User: The target is the head-tail adaptor protein from Agromyces: MGTNRRYPDRADERADEIRLEQAKLGSPVSLTTAEVRRTGHGAEAREPIPVNASVRYRFVYEEPRTVEGEAMAWTRGAVLVKYLDPVTNQDQFVWVYANAVTRRTQP

The starting nanobody, numbered sequentially, is: QWQLVESGGGLVQAGGSLRLSCTASGFAVDEHMMGWYRQTAGNEREWVAFITAVGLRMYADSVKGRFTISRDNAKNTVYLQMNSLKPEDTAVYYCAADIDQWNTHSWGQGTPVTVSS

Structure prediction before any mutation:
Amino acid sequence: MGTNRRYPDRADERADEIRLEQAKLGSPVSLTTAEVRRTGHGAEAREPIPVNASVRYRFVYEEPRTVEGEAMAWTRGAVLVKYLDPVTNQDQFVWVYANAVTRRTQP
Amino acid sequence: QWQLVESGGGLVQAGGSLRLSCTASGFAVDEHMMGWYRQTAGNEREWVAFITAVGLRMYADSVKGRFTISRDNAKNTVYLQMNSLKPEDTAVYYCAADIDQWNTHSWGQGTPVTVSS
């Protein structure tokens, strides 16, 4: 009898351990859905826009880190940023307040 | 608690279409950033299409104009309509939740899509 579980308990636990070990900075801290909704109406980027963004990481309490990424969507007060996380070497998506984002003028 | 079940994959000729479905339980799909990744053999998962909780949609360059993400909140289901399929779209497609909260992601087991030339 096969299982329909997507996450067998042992495999989930092992995957979580690997992720935590690989992410020594911790995960980026994104705005919640409620926080994003309070920032106004949304728009999607027709093309990704190169940006620098100040992103707080969970285990680095004192300063946000500047990341180079792309704005994928935004509201009046928040921006969804995609960037390559240097710790995991994977794309990360994070909502930040718009005042934490500076558009880069070059590709 | 949180579960994602993908369906709709299969074998299709180039130029054809498939619709993938992702039904969620344990949470409401319109309260989380949802979407699709895909993975080919020997490569890392790559993002394909996402829909934010507020309804904004995003697509990877390789699929823009061919794929459409949508959701049906009453069925708690996210869809990926894939048109004009190419052999390079061959991959296992994974539904994901809380994409903007990487250490809280939930993943399905994936649904394979094979596009033959």

Reply: All structures and binding effects here are predictions rather than measurements.

User: The first design replaces binder Leu56 to Tyr and Arg57 to Leu. The leucine rests against target Gly42, Ala43, Glu44 and Ala73, and the arginine has a backbone hydrogen bond with Glu44. Does it bind less well than the start?

Reply: Yes, it is predicted to bind less well, so the start remains the incumbent. No reliable complex emerges, leaving either replacement as a possible cause.

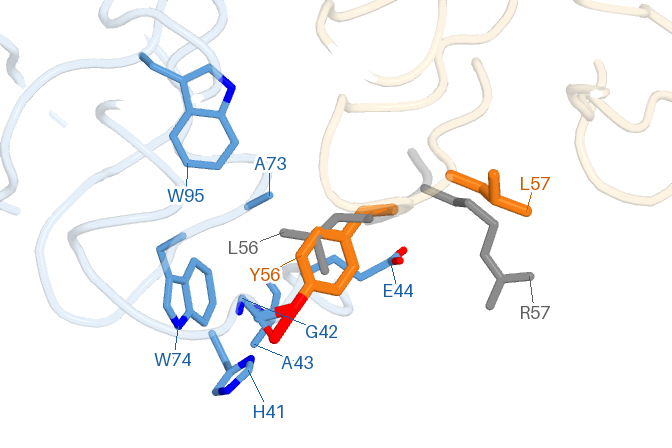
Leu56 to Tyr and Arg57 to Leu near target Glu44 and Ala73, with old side chains gray, new ones orange and target residues blue. Dashes in these pictures mark polar contacts in a single prediction; a bond that most other predictions lack is treated as absent in the text.

User: Binder Ala53 touches target Thr33 and has a backbone hydrogen bond with Arg37. Does Ala53 to Glu, together with Arg57 to Ala, keep, gain or lose binding?

Reply: It likely loses binding. Its placement is uncertain, but glutamate may be too large to sit against the target helix.

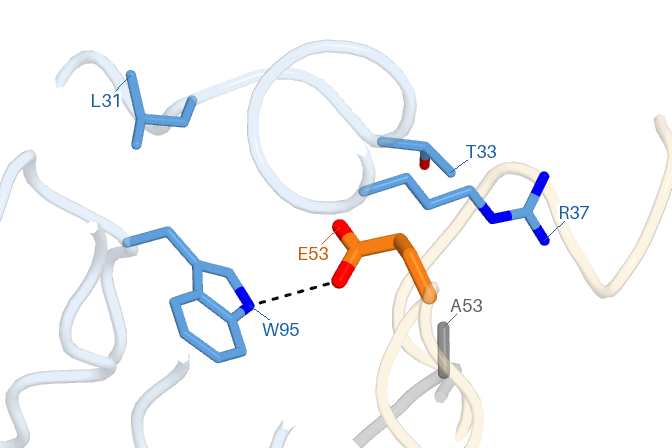
Ala53 to Glu near target Thr33 and Arg37.

User: Binder Trp102 lies against target Ala23 and Ser27. How would binding shift with Trp102 to Tyr?

Reply: It would probably strengthen, making this the incumbent. The binder repositions, and Tyr102 forms a backbone hydrogen bond with target Ser27 and contacts Val29 and Arg58, while binder Gln101 reaches target Thr32. The smaller ring may fit this loop surface better.

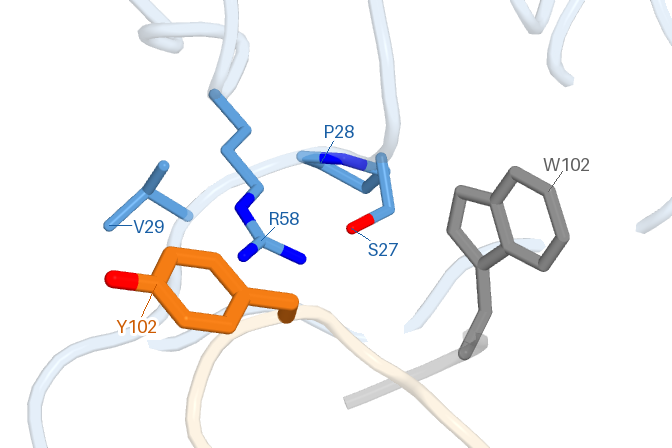
Trp102 to Tyr near target Ser27, Val29 and Arg58, with the old binder overlaid on the new pose.

User: Does Tyr102 to Leu, removing the ring beside target Val29 and Arg58, bind more tightly or more loosely?

Reply: More loosely, by prediction. There is no dependable structure, but a branched side chain may substitute poorly for a flat aromatic face.

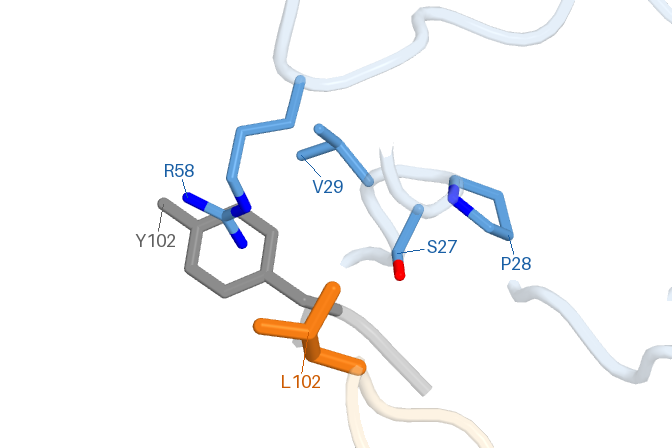
Tyr102 to Leu near target Val29 and Arg58.

User: Binder Asn103, next to that ring, hydrogen-bonds to target Gln92. Where does Tyr102 to Asp with Asn103 to Ser land relative to the incumbent?

Reply: Below it in predicted binding, with no clear docking position. Losing the ring again seems costly, although the serine could contribute.

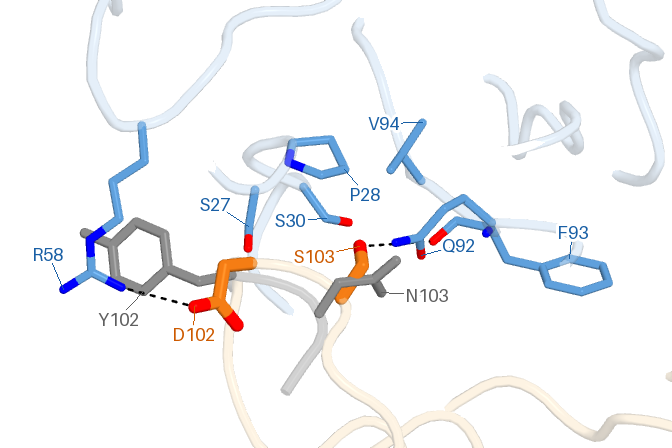
Tyr102 to Asp and Asn103 to Ser near target Ser27, Arg58 and Gln92.

User: Binder Gly55 grazes target Glu44, binder Asp98 grazes target Phe93, and binder Leu56 now also touches target Trp95. Does combining Gly55 to Leu, Leu56 to Phe and Asp98 to Asn weaken binding?

Reply: Yes, it is expected to. The geometry is unresolved; added bulk in the binder's CDR2 loop may interfere, but no single replacement can be blamed.

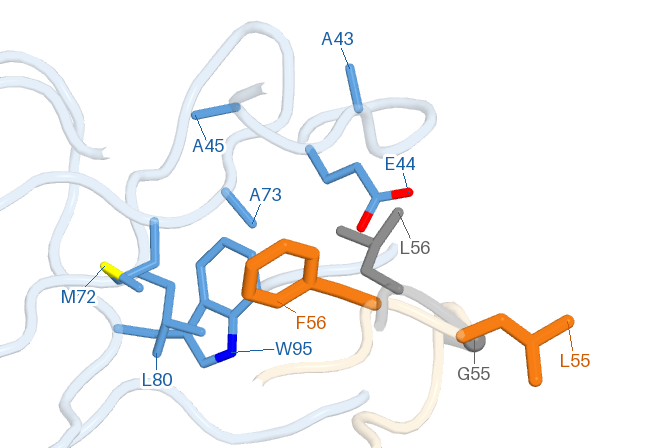
Gly55 to Leu and Leu56 to Phe near target Glu44, Ala73 and Trp95.

User: Arg57 to Tyr and Asn103 to Asp change the residues hydrogen-bonded to target Glu44 and Gln92. Is binding kept, gained or lost?

Reply: It is likely kept, and the incumbent stays. The binder shifts, and neither new residue holds a lasting contact, which suggests both hydrogen bonds are dispensable.

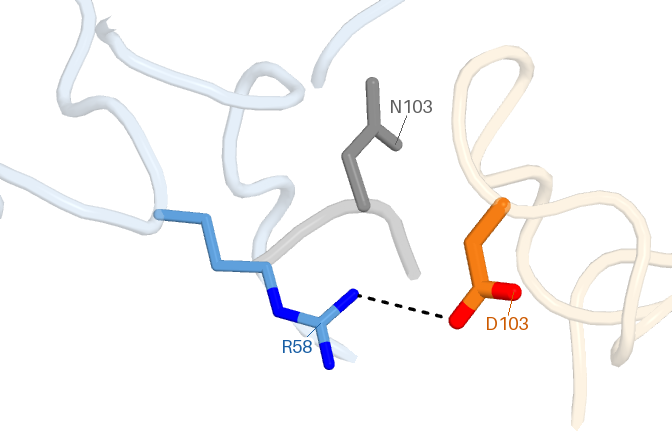
Asn103 to Asp with target Arg58, the old binder overlaid on the new pose.

User: Binder Thr52 and Leu56 both lean on target Trp95. How would binding shift with Thr52 to Tyr and Leu56 to Arg?

Reply: It would likely weaken sharply. The contacts cannot be assigned, but two larger side chains, one charged, may disrupt the nonpolar packing around that tryptophan.

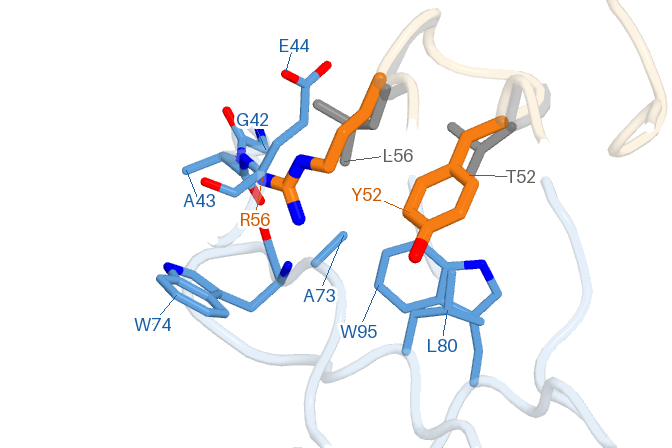
Thr52 to Tyr and Leu56 to Arg near target Ala73 and Trp95, overlaid on the incumbent's pose.

User: Does Leu56 to His alone, in the patch between target Ala43, Ala73 and Trp95, bind more tightly or more loosely?

Reply: Far more loosely, the prediction says, and without a trustworthy arrangement. This isolates position 56, where a polar ring probably suits the largely hydrophobic surroundings poorly.

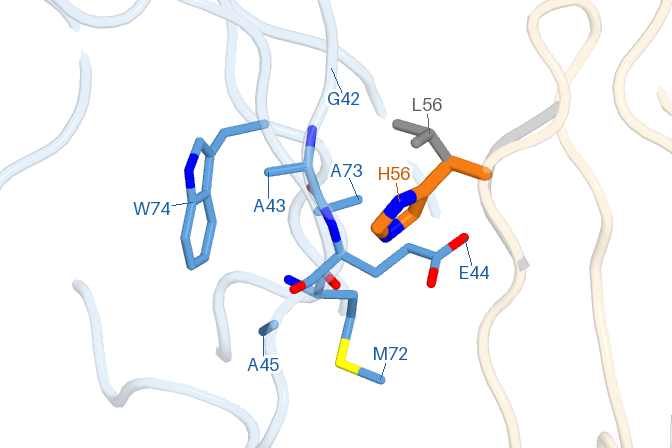
Leu56 to His near target Ala43 and Ala73, overlaid on the incumbent's pose.

User: Binder Gln101 touches target Thr32 and pairs backbones with Ser30, while binder Tyr102 still meets target Ser27, Val29 and Arg58. Where does Gln101 to Asn with Tyr102 to Phe land?

Reply: Below the incumbent, as modelled. With no settled complex, the effects of the shorter side chain and the missing hydroxyl remain unclear.

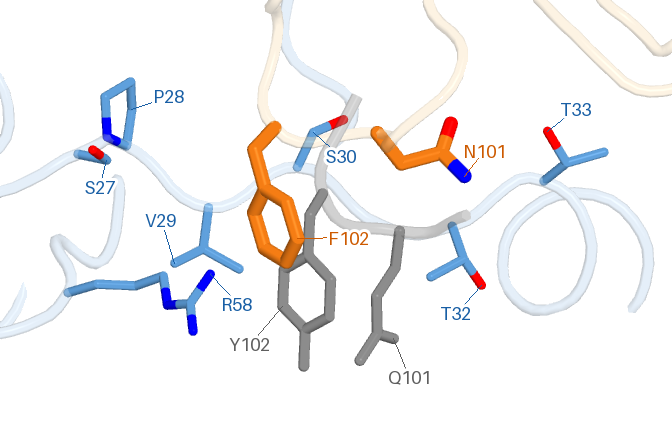
Gln101 to Asn and Tyr102 to Phe near target Ser27, Ser30 and Thr32.

User: Binder Glu31 has a backbone hydrogen bond with target Thr33, and binder Val54 touches target Arg37. Does Glu31 to Ser with Val54 to Tyr bind less well?

Reply: Yes, according to the prediction. Ser31 keeps the bond, and Tyr54 contacts target Val36, Arg37, Gly42 and Thr75, hydrogen-bonding to the Arg37 backbone. However, binder Ala53 loses its bond to that arginine, and binder Trp47 and Leu56 leave target Met72 and Gly42, respectively. The tyrosine may gain contacts at its neighbors' expense.

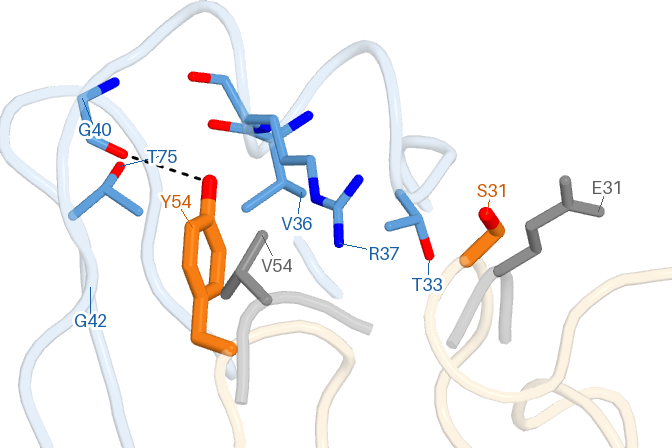
Glu31 to Ser and Val54 to Tyr near target Thr33, Val36 and Arg37.

User: Binder Met58 sits on target Met72 and Leu80, and binder Asn103 still bonds to target Gln92. Does Met58 to Ile with Asn103 to Gly keep, gain or lose binding?

Reply: It likely gains a great deal and becomes the incumbent. Ile58 keeps both partners and adds target Phe93, while Gly103 only brushes target Gln92. The pose shifts, bringing binder Val54 to target Val36 and binder Lys64 to the target Arg46 backbone, though binder Gln101 loses its contacts. Branched isoleucine may fit the hydrophobic strands more snugly, but this design cannot separate the replacements.

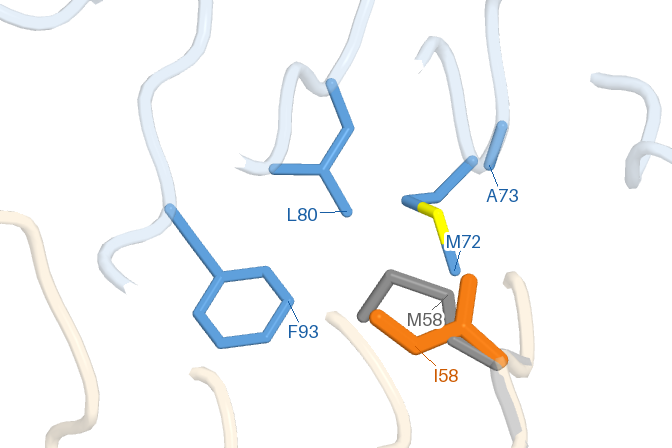
Met58 to Ile near target Met72, Leu80 and Phe93, with the old binder overlaid on the new pose.

User: How would binding shift with Leu56 to Phe, in the patch by target Trp95, and Gly103 to Arg, beside target Gln92?

Reply: It would likely weaken. Phe56 keeps leucine's partners and Arg103 finds no stable one, while contacts with target Met72, Val36 and Arg46 disappear. The larger ring may nudge the binder away.

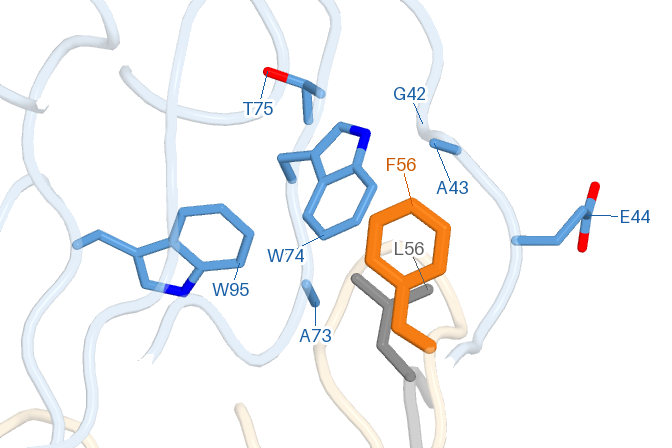
Leu56 to Phe near target Ala43, Ala73 and Trp95.

User: Binder Met33 and Ile58 both touch target Phe93, while binder His105 has no regular partner. Does combining Met33 to Val, Ile58 to Tyr and His105 to Gln tighten or loosen binding?

Reply: It is predicted to loosen it greatly. No convincing complex forms, perhaps because packing around target Phe93 is disturbed.

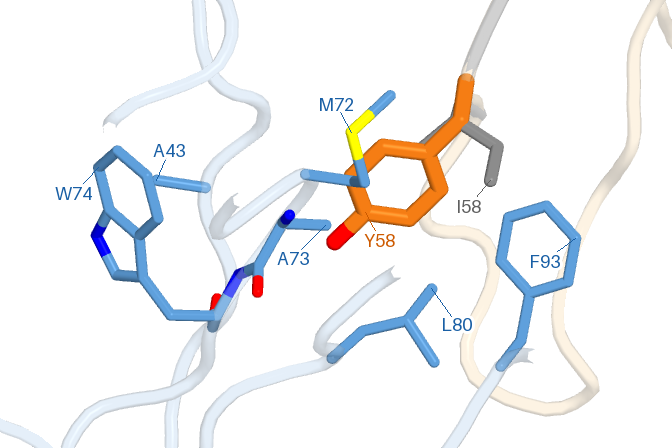
Ile58 to Tyr near target Met72 and Phe93, overlaid on the incumbent's pose.

User: Binder Val54 touches target Val36 and Arg37, and binder Tyr102 now lies against target Gln22, Ala23 and Ser27. Where does Val54 to Leu with Tyr102 to Phe land?

Reply: Above the incumbent in predicted binding, so both carry forward. Leu54 keeps the same partners and Phe102 meets target Ser27, Pro28 and Gln92, although binder Lys64 loses its hydrogen bond. Better nonpolar packing at either site could explain the gain.

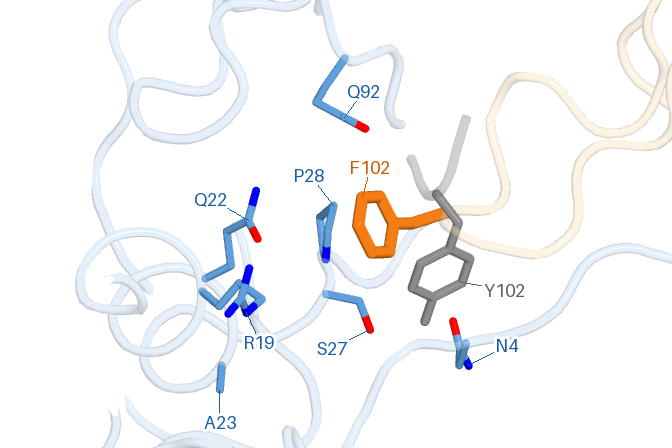
Tyr102 to Phe near target Ser27, Pro28 and Gln92.

User: Binder Ile58 now rests on target Met72 and Phe93. Does Ile58 to Tyr alone bind less well?

Reply: Yes, much less well by prediction, with no credible placement. Tyrosine is probably too bulky here, which could also account for the earlier loss in the design containing it.

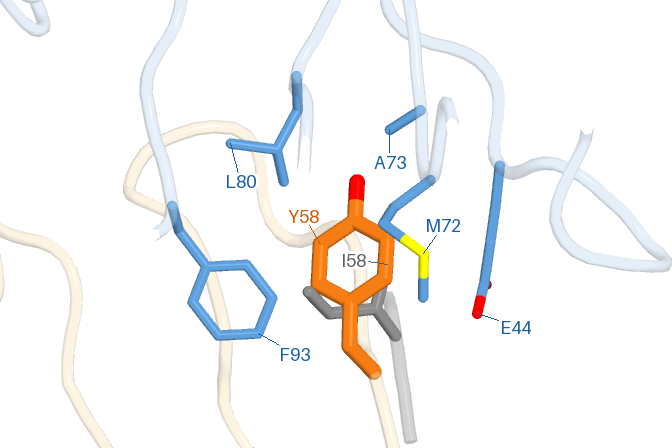
Ile58 to Tyr near target Met72, Leu80 and Phe93.

User: Binder Gly103 now makes no persistent contact. Does Gly103 to Asn keep, gain or lose binding?

Reply: It likely keeps it, and glycine stays. Asparagine finds no partner either, suggesting that Ile58 supplies most of the large gain seen when it arrives alongside glycine.

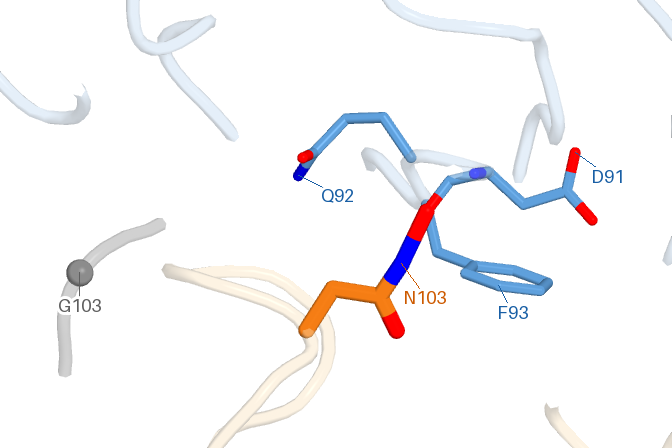
Gly103 to Asn near target Asp91 and Gln92, with the old binder overlaid on the new pose.

User: Binder Phe50 touches target Phe93, binder Leu54 touches target Val36 and Arg37, and binder Phe102 touches target Ser27, Pro28 and Gln92. How would binding shift with Phe50 to Leu, Leu54 to Gln and Phe102 to Tyr?

Reply: It would probably strengthen, giving a new incumbent. Leu50 keeps target Phe93, Gln54 keeps target Val36, and Tyr102 regains target Val29, Arg58 and the backbone hydrogen bond with Ser27. Binder Trp47 loses a hydrogen bond to target Asp91, and binder Arg57 a salt bridge to target Glu44. The restored loop contacts may outweigh those losses, but the credit belongs to the combination.

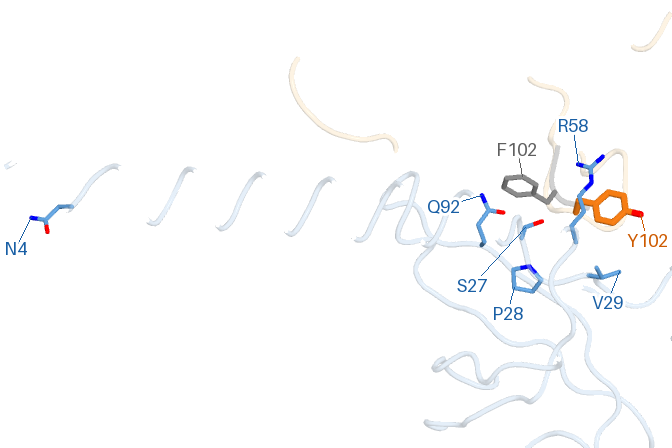
Phe102 to Tyr near target Ser27, Val29 and Arg58.

User: Which design is best overall?

Reply: This incumbent, predicted to bind far better than the start, carries Phe50 to Leu, Val54 to Gln, Met58 to Ile, Trp102 to Tyr and Asn103 to Gly: QWQLVESGGGLVQAGGSLRLSCTASGFAVDEHMMGWYRQTAGNEREWVALITAQGLRIYADSVKGRFTISRDNAKNTVYLQMNSLKPEDTAVYYCAADIDQYGTHSWGQGTPVTVSS

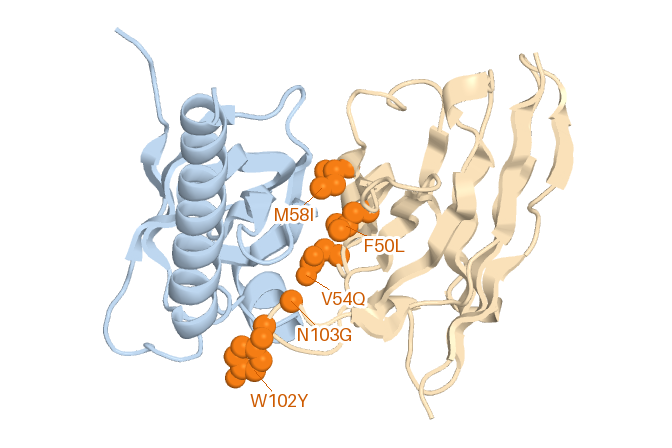
The final complex, with the target pale blue, the binder pale orange and side chains that differ from the start as orange spheres.

User: What does this target want from a binder?

Reply: The predictions favor closely fitted hydrophobic side chains over target Met72, Phe93 and Trp95, especially leucine at binder position 56 and isoleucine at 58, supported by binder Met33, Trp47, Leu50 and Thr52. At 102 they favor a single aromatic ring, with tyrosine in the best design. Backbone hydrogen bonds from binder residues 30, 31 and 53 hold the target helix, while 57 and 103 appear more tolerant of change.

They disfavor histidine at 56, tyrosine at 58 and loss of the ring at 102. Large side chains at 52 through 56 also look risky, although that evidence comes only from combined replacements.